# Substitutions in a minibinder against an Algimonas DUF2147 protein

The target was a DUF2147 domain-containing protein from Algimonas.

Target sequence: MKLLVIAFALSAASAPAFASDSVHGLWLTEAGTGTVRVADCGDGTPCGIIETAEIPDGEPATDVNNADPAKRNEPIIGLTMLDGFEQSGDKWKKGRIYNPEDGKSYKSSIQLDDDPGVLKVKGCIAFLCQTQRWTRVEE

Starting binder sequence: GEEEEEEEERREARIARITERHKARAPGFDLIPNPRAVAEIYRELEELGLGEEAERLARRADEIEDPDEIDELMERLAREHEGEDDD

Predicted starting complex, target first:
Amino acid sequence: MKLLVIAFALSAASAPAFASDSVHGLWLTEAGTGTVRVADCGDGTPCGIIETAEIPDGEPATDVNNADPAKRNEPIIGLTMLDGFEQSGDKWKKGRIYNPEDGKSYKSSIQLDDDPGVLKVKGCIAFLCQTQRWTRVEE
Amino acid sequence: GEEEEEEEERREARIARITERHKARAPGFDLIPNPRAVAEIYRELEELGLGEEAERLARRADEIEDPDEIDELMERLAREHEGEDDD
Repeated sequence: MKLLVIAFALSAASAPAFASDSVHGLWLTEAGTGTVRVADCGDGTPCGIIETAEIPDGEPATDVNNADPAKRNEPIIGLTMLDGFEQSGDKWKKGRIYNPEDGKSYKSSIQLDDDPGVLKVKGCIAFLCQTQRWTRVEE
Repeated sequence: GEEEEEEEERREARIARITERHKARAPGFDLIPNPRAVAEIYRELEELGLGEEAERLARRADEIEDPDEIDELMERLAREHEGEDDD
């Protein structure tokens, strides 16, 4: 008597890259002065890289306030601004947001708004938390 | 003591209400968090004699990893001792 074992082949899901339901994508900051690209850090978590930034005349275009003197000549464009997140449902929490104005990283969380064209970005200095709404840039 | 703890709770609640007022007045900083906005808040708290309480509250907030939990703490504190502020 021969038992037929049906092997269910799991197809590797080659899902298309849907940016509309993900924190991944290119995002315009709330003030409209820069863009941040959010993508996989290489470990399944999101990283935000500054892709464009308006630098006021007479202001440095480099990371001059970084605590590490060796990094102070690196351009602001290309810096990792967001990283270190842990997933919690549809929110990414316990992350960090770097502010080159003072060279410090602060606690952050990110989450899509109900409108998937909007990313809510929260950052805290001590007990003061602020939320920005970044808008998706269509590419 | 119990009396000292209640007075500390009143001062923390006052800090939380002042902090919430600043958030309502200055949303949408270009780079967040904005250290200049924080400096303005600490300056006000120092003028009101709340600097030590603010430092203790900041250390408490530093132990909280999730920004939403920090917001929830501050909202809860802001509701405590309503009407007892020395404005």

All structures and binding effects described here were computed, and only experiments could confirm them.

## Trial 1: I41D/D66W

I41D/D66W yielded a binder predicted to grip the target far less firmly than the running best, the starting design. In the binder, I41 of helix 2 had packed against the target's L128, while loop residue D66 had formed a salt bridge with the target's K91 and leaned on K93. The variant could not be placed reliably, so its contacts were unknown. Either a charge beside leucine or a bulky ring among lysines could have been responsible.

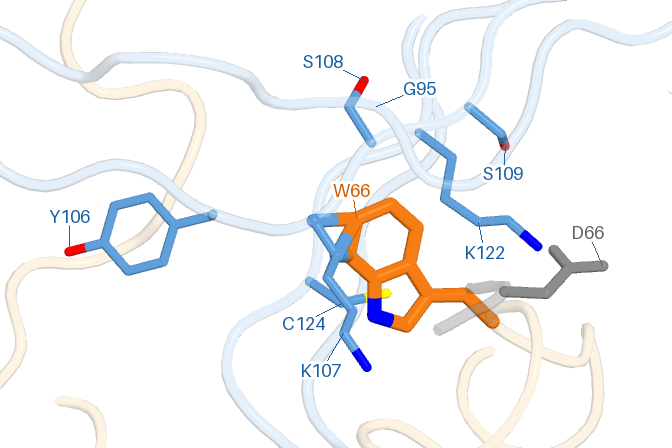
D66W near target residues including K107, S109 and K122, with the old side chain gray, the new one orange and the target's residues blue. These views use one predicted model apiece and draw its polar contacts as dashes; a bond that most other predictions lack is treated as absent in the text.

## Trial 2: D62E/D66E

For predicted binding, D62E/D66E was essentially inconsequential. In binder helix 3, E62 kept the backbone hydrogen bond to the target's K107 and added a salt bridge to it. E66 gave up the bridge to the target's K91 but stayed against K93 and hydrogen-bonded to the K94 backbone. Both substitutions preserved negative charge beside lysines, which may explain the tolerance. Neither was kept.

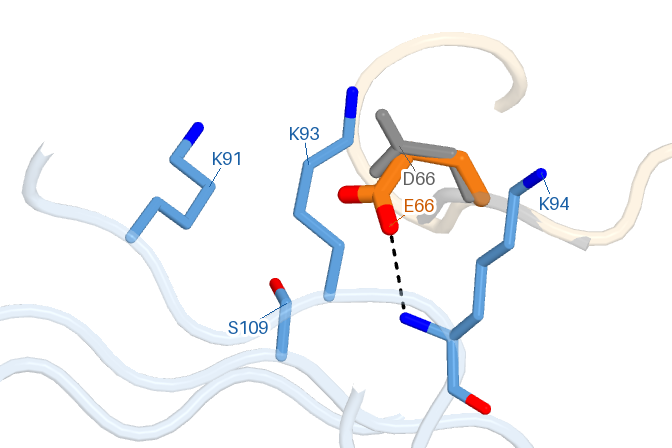
D66E beside the target's K91, K93, K94 and S109.

## Trial 3: I15V/R36K

The I15V/R36K variant was modelled to engage the target about as strongly as the running best did, and was set aside. Valine, though smaller, still reached the target's F127 from helix 1. In helix 2, lysine failed to maintain the salt bridge that R36 had made with the target's E101, suggesting that this pairing contributed little.

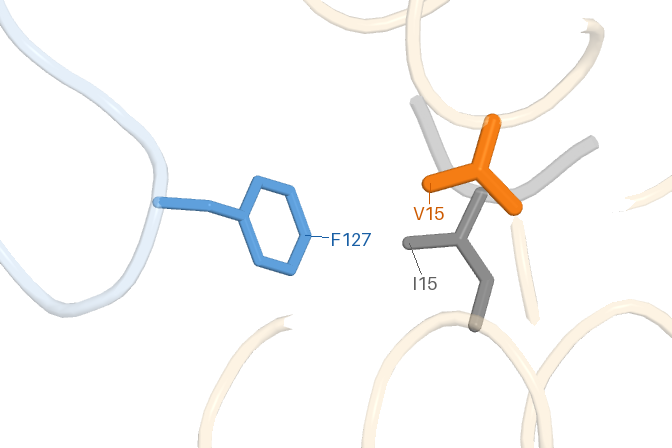
I15V next to the target's F127.

## Trial 4: I32Y/E65Y

On this prediction, I32Y/E65Y would leave binding much the same, so the running best stood. The binder's loop residue I32 had touched the target's I97, K122, Q130 and Q132; tyrosine retained only the two glutamines. Y65, in another loop, still lay against the target's K94 but could not form glutamate's salt bridge. A new contact between the binder's L31 and the target's M81 may have offset some of the loss.

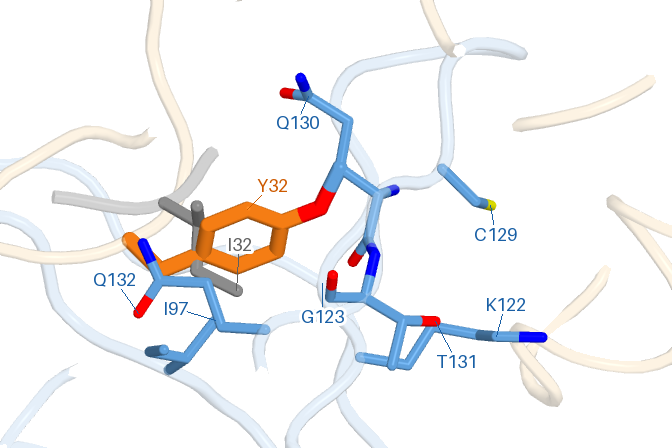
I32Y among target residues including I97, K122, Q130 and Q132.

## Trial 5: K23Y/P33R

Predicted binding for K23Y/P33R was roughly level with the running best, which stayed. In helix 1, K23 had only grazed the target's L128 and C129, whereas tyrosine hydrogen-bonded to the C129 backbone. Loop residue P33 had nestled against the target's Y106, G123, C124 and I125, with a backbone hydrogen bond to N99; arginine merely brushed N99. The binder's I32 took over that bond, which, together with the tyrosine, may have compensated.

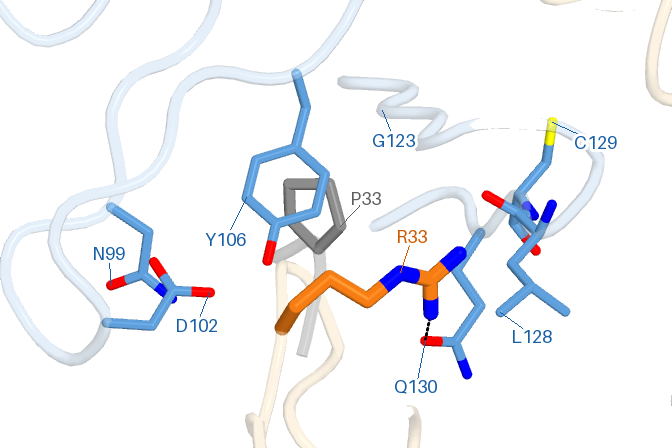
P33R near target residues including N99, Y106 and G123.

## Trial 6: D66E/P67Q

D66E/P67Q gave a binder expected to hold the target less firmly than the running best. E66 moved its salt bridge from the target's K91 to K93. P67, at the start of helix 4, had fitted against the target's K107, S108, S109, K122 and C124, and glutamine lost S109. Since D66E had been tolerated in trial 2, suspicion fell on P67Q: proline's compact, rigid ring probably suited this spot better than a flexible polar chain.

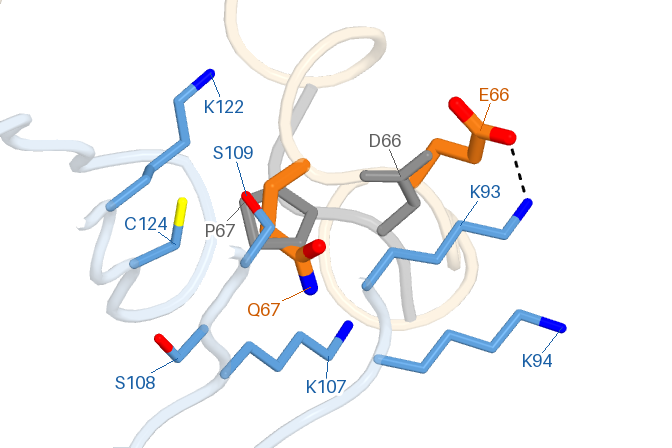
P67Q and D66E with target residues including K93, K107, S109 and K122.

## Trial 7: F29Y/P67F

For computed binding, F29Y/P67F was harmful. In the binder's loop, Y29 made a backbone hydrogen bond to the target's Q132, which F29 had hardly reached. F67 lost the target's S109, as glutamine had, and the backbone hydrogen bonds from binder residues A61, D62 and I64 to the target's K107 all disappeared, although D62 gained a salt bridge there. The larger ring plausibly displaced this stretch of backbone.

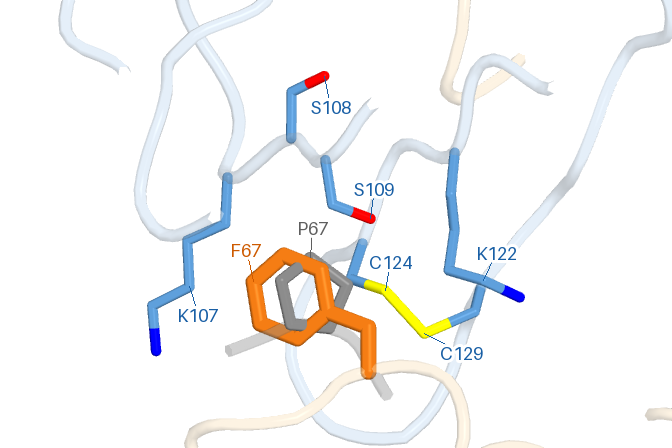
P67F against target residues including K107, S108, S109 and C124.

## Trial 8: K23Y/D62G

The K23Y/D62G variant was predicted to engage the target about as strongly as the running best did, and was not retained. Y23 again hydrogen-bonded to the backbone of the target's C129, and here it also packed on L128 and C129. G62 preserved the hydrogen bond to the target's K107, as a bond made through the backbone can survive removal of the side chain.

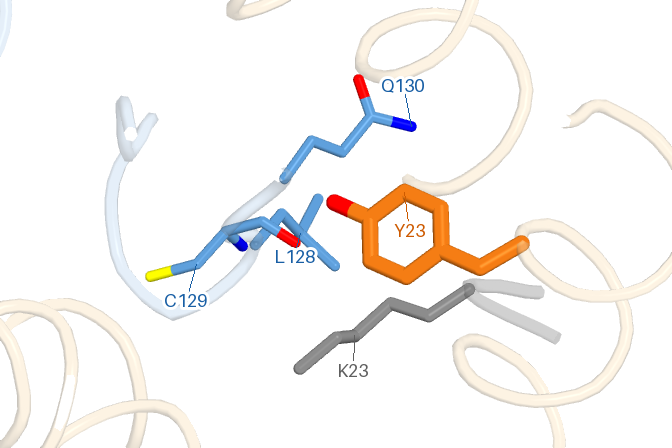
K23Y beside the target's L128, C129 and Q130.

## Trial 9: F29M/M74L

By this estimate, F29M/M74L would make little difference to binding, and the running best was unchanged. M29 formed the same backbone hydrogen bond to the target's Q132 as tyrosine had. In helix 4, leucine replaced methionine against the target's F127, suggesting that either hydrophobic side chain could cover that ring.

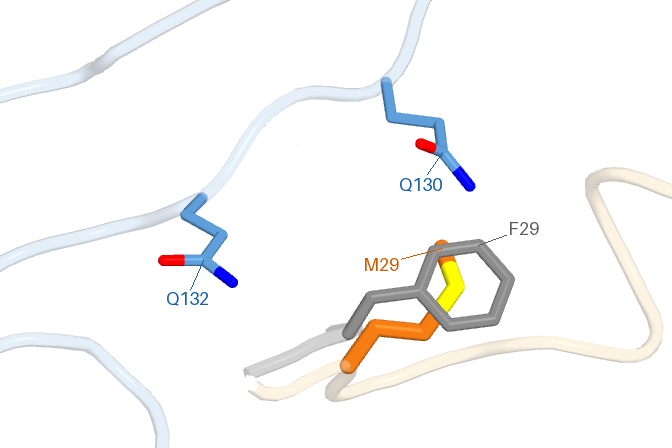
F29M near the target's Q130 and Q132.

## Trial 10: I15Y/L45H

The modelled interface of I15Y/L45H was weaker than that of the running best. Y15 still touched the target's F127, while histidine lost the marginal contact that L45 had made with it from helix 2. Such small contact changes did not explain the decline, although larger or more polar groups may have fitted poorly among the helices surrounding F127.

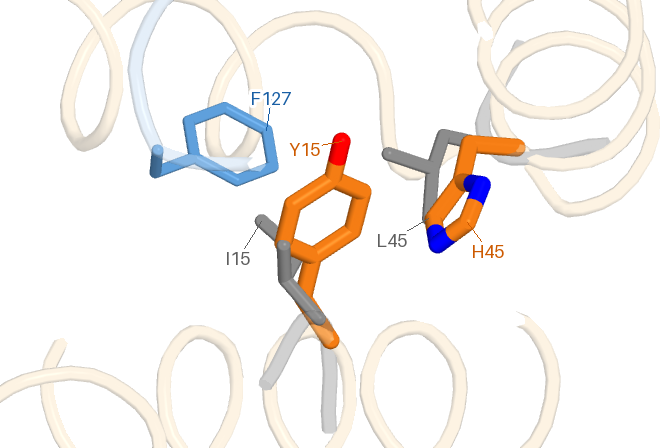
I15Y and L45H around the target's F127.

## Trial 11: D62P/D68Q

D62P/D68Q produced a binder predicted to grip far less firmly than the running best. No trustworthy bound arrangement emerged. D62 had hydrogen-bonded through its backbone to the target's K107, and D68, in helix 4, had formed salt bridges with the target's K91 and K122. Glutamate and glycine had been tolerated at 62, but proline could have distorted the helix, while glutamine at 68 removed a charge. Their shares of the damage could not be separated.

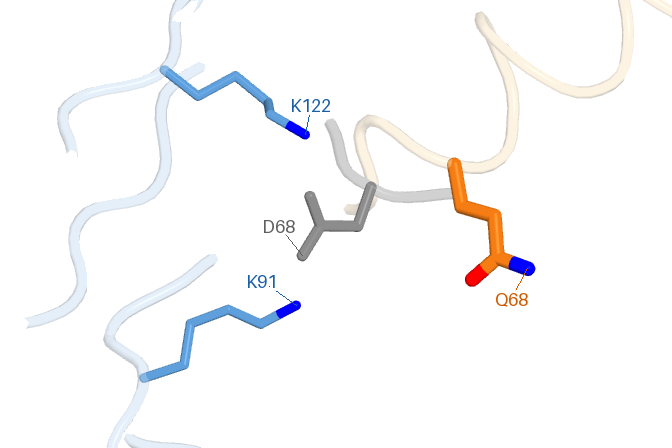
D68Q beside the target's K91 and K122, with the variant laid onto the earlier design's pose.

## Trial 12: F29L/I32M

F29L/I32M was close to neutral for predicted binding and was not carried forward. L29 packed on the target's Q130 and made a backbone hydrogen bond to Q132. The longer M32 kept all of isoleucine's partners and added the target's V121 and T131. Touching more of these strands evidently did not guarantee a better prediction.

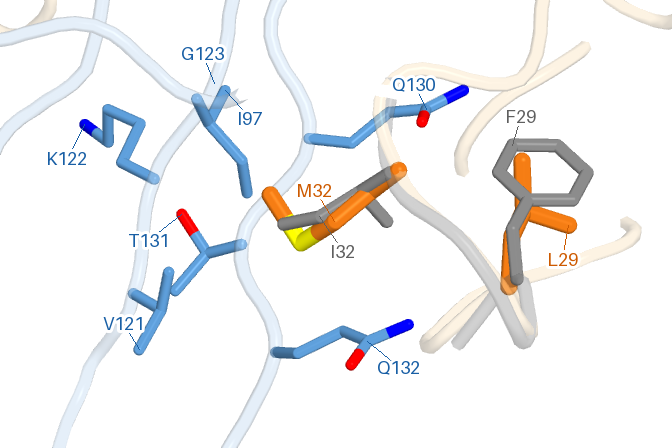
I32M and F29L along target residues including V121, Q130, T131 and Q132.

## Trial 13: T19K/P33M

The T19K/P33M variant engaged the target less strongly in the model than the running best did. In helix 1, T19 had packed on the target's F127 and L128; lysine shifted to L128 and C129. M33 lost proline's packing and its bond to the target's N99, making a backbone hydrogen bond to Q130 instead. Because proline had been replaced without a net penalty in trial 5, the lost F127 contact may also have mattered.

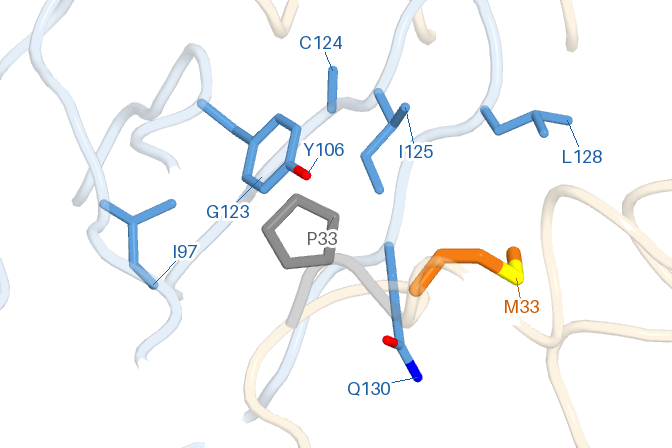
P33M among target residues including Y106, I125 and Q130.

## Trial 14: K23Y/D66V

On this prediction, K23Y/D66V would make binding much weaker. Y23 had no persistent target contact, and V66 lost both the salt bridge to the target's K91 and the packing on K93. K23Y had appeared in two neutral variants, so D66V was the likelier cause. With glutamate tolerated in trial 2 and tryptophan part of another large decline, the pattern suggested a need for negative charge at 66.

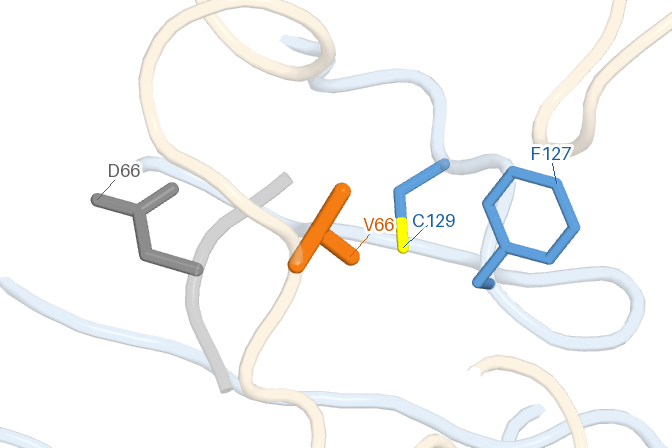
D66V with the target's F127 and C129, the old binder laid onto the new pose.

## Trial 15: F29P/A37I

Predicted binding for F29P/A37I surpassed that of the running best, and both substitutions were carried forward. In helix 2, A37 had made no lasting target contact, whereas isoleucine reached the target's L128, extending the hydrophobic cover supplied by the binder's V38 and I41. P29, like phenylalanine, only skimmed the target's Q132, but may have stiffened the loop. The binder's D62 also gained a salt bridge to the target's K107. Neither substitution was tested alone.

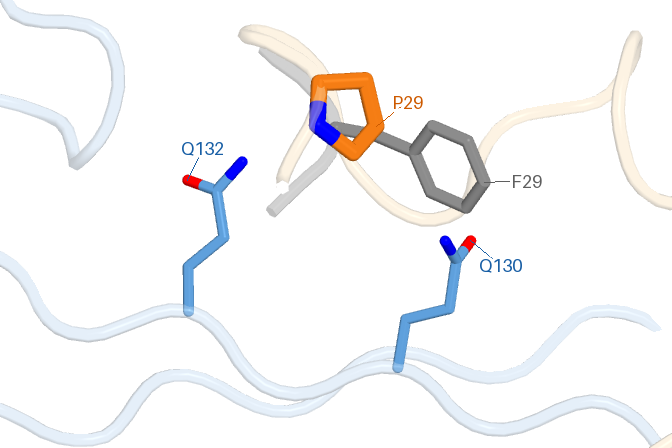
F29P near the target's Q130 and Q132.

## Trial 16: D30L/D71A

D30L/D71A yielded a binder expected to grip less firmly than the new running best. Loop residue D30 had only brushed the target's Q132, and leucine made several equally glancing contacts. In helix 4, A71 stayed against the target's C129 but lost aspartate's salt bridge to K122, a plausible cost. The binder's K23 and P33 also lost hydrogen bonds to the target's C129 and N99, respectively.

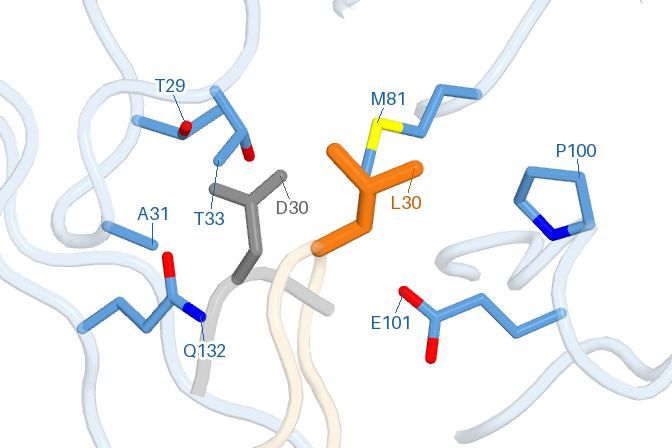
D30L near target residues including T29, T33, M81 and Q132.

## Trial 17: P33E/P35R

For modelled binding, P33E/P35R was detrimental. E33 kept none of proline's target contacts, including the backbone hydrogen bond to N99. At the start of helix 2, P35 had rested on the target's D102 and I125, and arginine retained only D102. Two compact nonpolar rings had become long charged chains, which probably suited the surface around the target's I125 poorly.

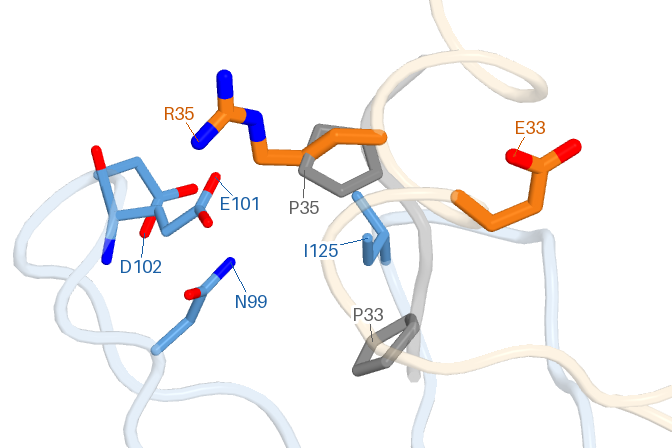
P33E and P35R with the target's N99, E101, D102 and I125, the old binder laid onto the new pose.

## Trial 18: P29L/P35R

The P29L/P35R variant was computed to engage the target less strongly than the running best did. L29 remained at the fringe of the target's Q132. R35 gained a salt bridge to the target's E101 but again lost I125, and the binder's I37 slipped off the target's L128. The new charge pair apparently did not repay the lost packing, though removing proline from position 29 may have contributed.

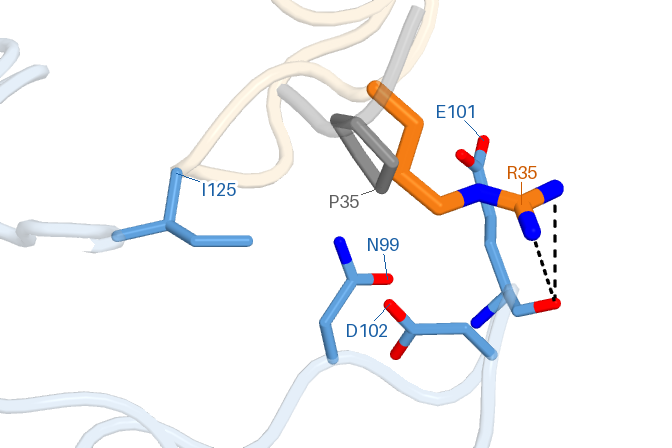
P35R beside the target's N99, E101, D102 and I125.

## Trial 19: G28N/E65D

On this prediction, G28N/E65D would make binding stronger, and it became the running best. The binder's loop glycine had made no stable target contact, while N28 packed against the target's E30 and hydrogen-bonded to it. The shorter D65 preserved both the packing and the salt bridge with the target's K94. The new polar contact offered the simplest explanation, but the substitutions were not separated, and the binder's D62 and D66 lost bridges to the target's K107 and K93.

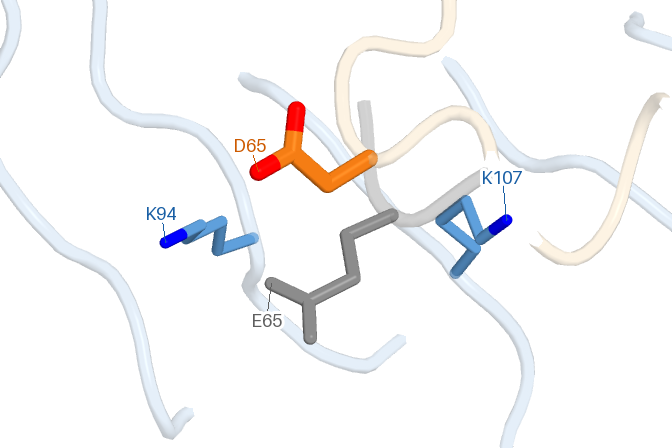
E65D beside the target's K94 and K107.

## The final design and what the target wants

The best design overall carried G28N/F29P/A37I/E65D and was predicted to bind far better than the starting binder, with a confidently modelled interface.

Final binder sequence: GEEEEEEEERREARIARITERHKARAPNPDLIPNPRIVAEIYRELEELGLGEEAERLARRADEIDDPDEIDELMERLAREHEGEDDD

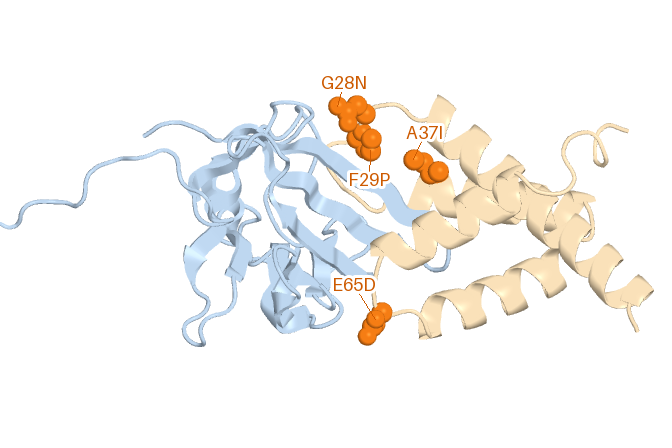
The whole final complex, with the target pale blue, the binder pale orange and side chains that differ from the start as orange spheres.

The predictions favored a largely hydrophobic enclosure for the target's F127 and L128. Binder residues I15, T19, Y42, A54, L57, A58, A61, I70 and M74 surrounded F127, while I37, V38 and I41 covered L128. Conservative nonpolar exchanges were tolerated at 15 and 74, whereas variants adding charged or bulky polar groups here fared worse.

They also favored acidic binder residues facing the target's lysines: D66 for K91, D68 for K91 and K122, and D71 for K122. Every variant that removed one of these charges declined, although each carried a second substitution. The bridge from position 65 to the target's K94 seemed more dispensable.

Finally, they favored compact prolines at binder positions 35 and 67, less strictly at 33, and an undisturbed backbone at 61 to 64 for hydrogen bonding to the target's K107. N28, facing the target's E30, and P29 both arrived in improving pairs. The changes to avoid were nonpolar residues at 66, larger side chains at 67, arginine at 35 and, tentatively, proline at 62.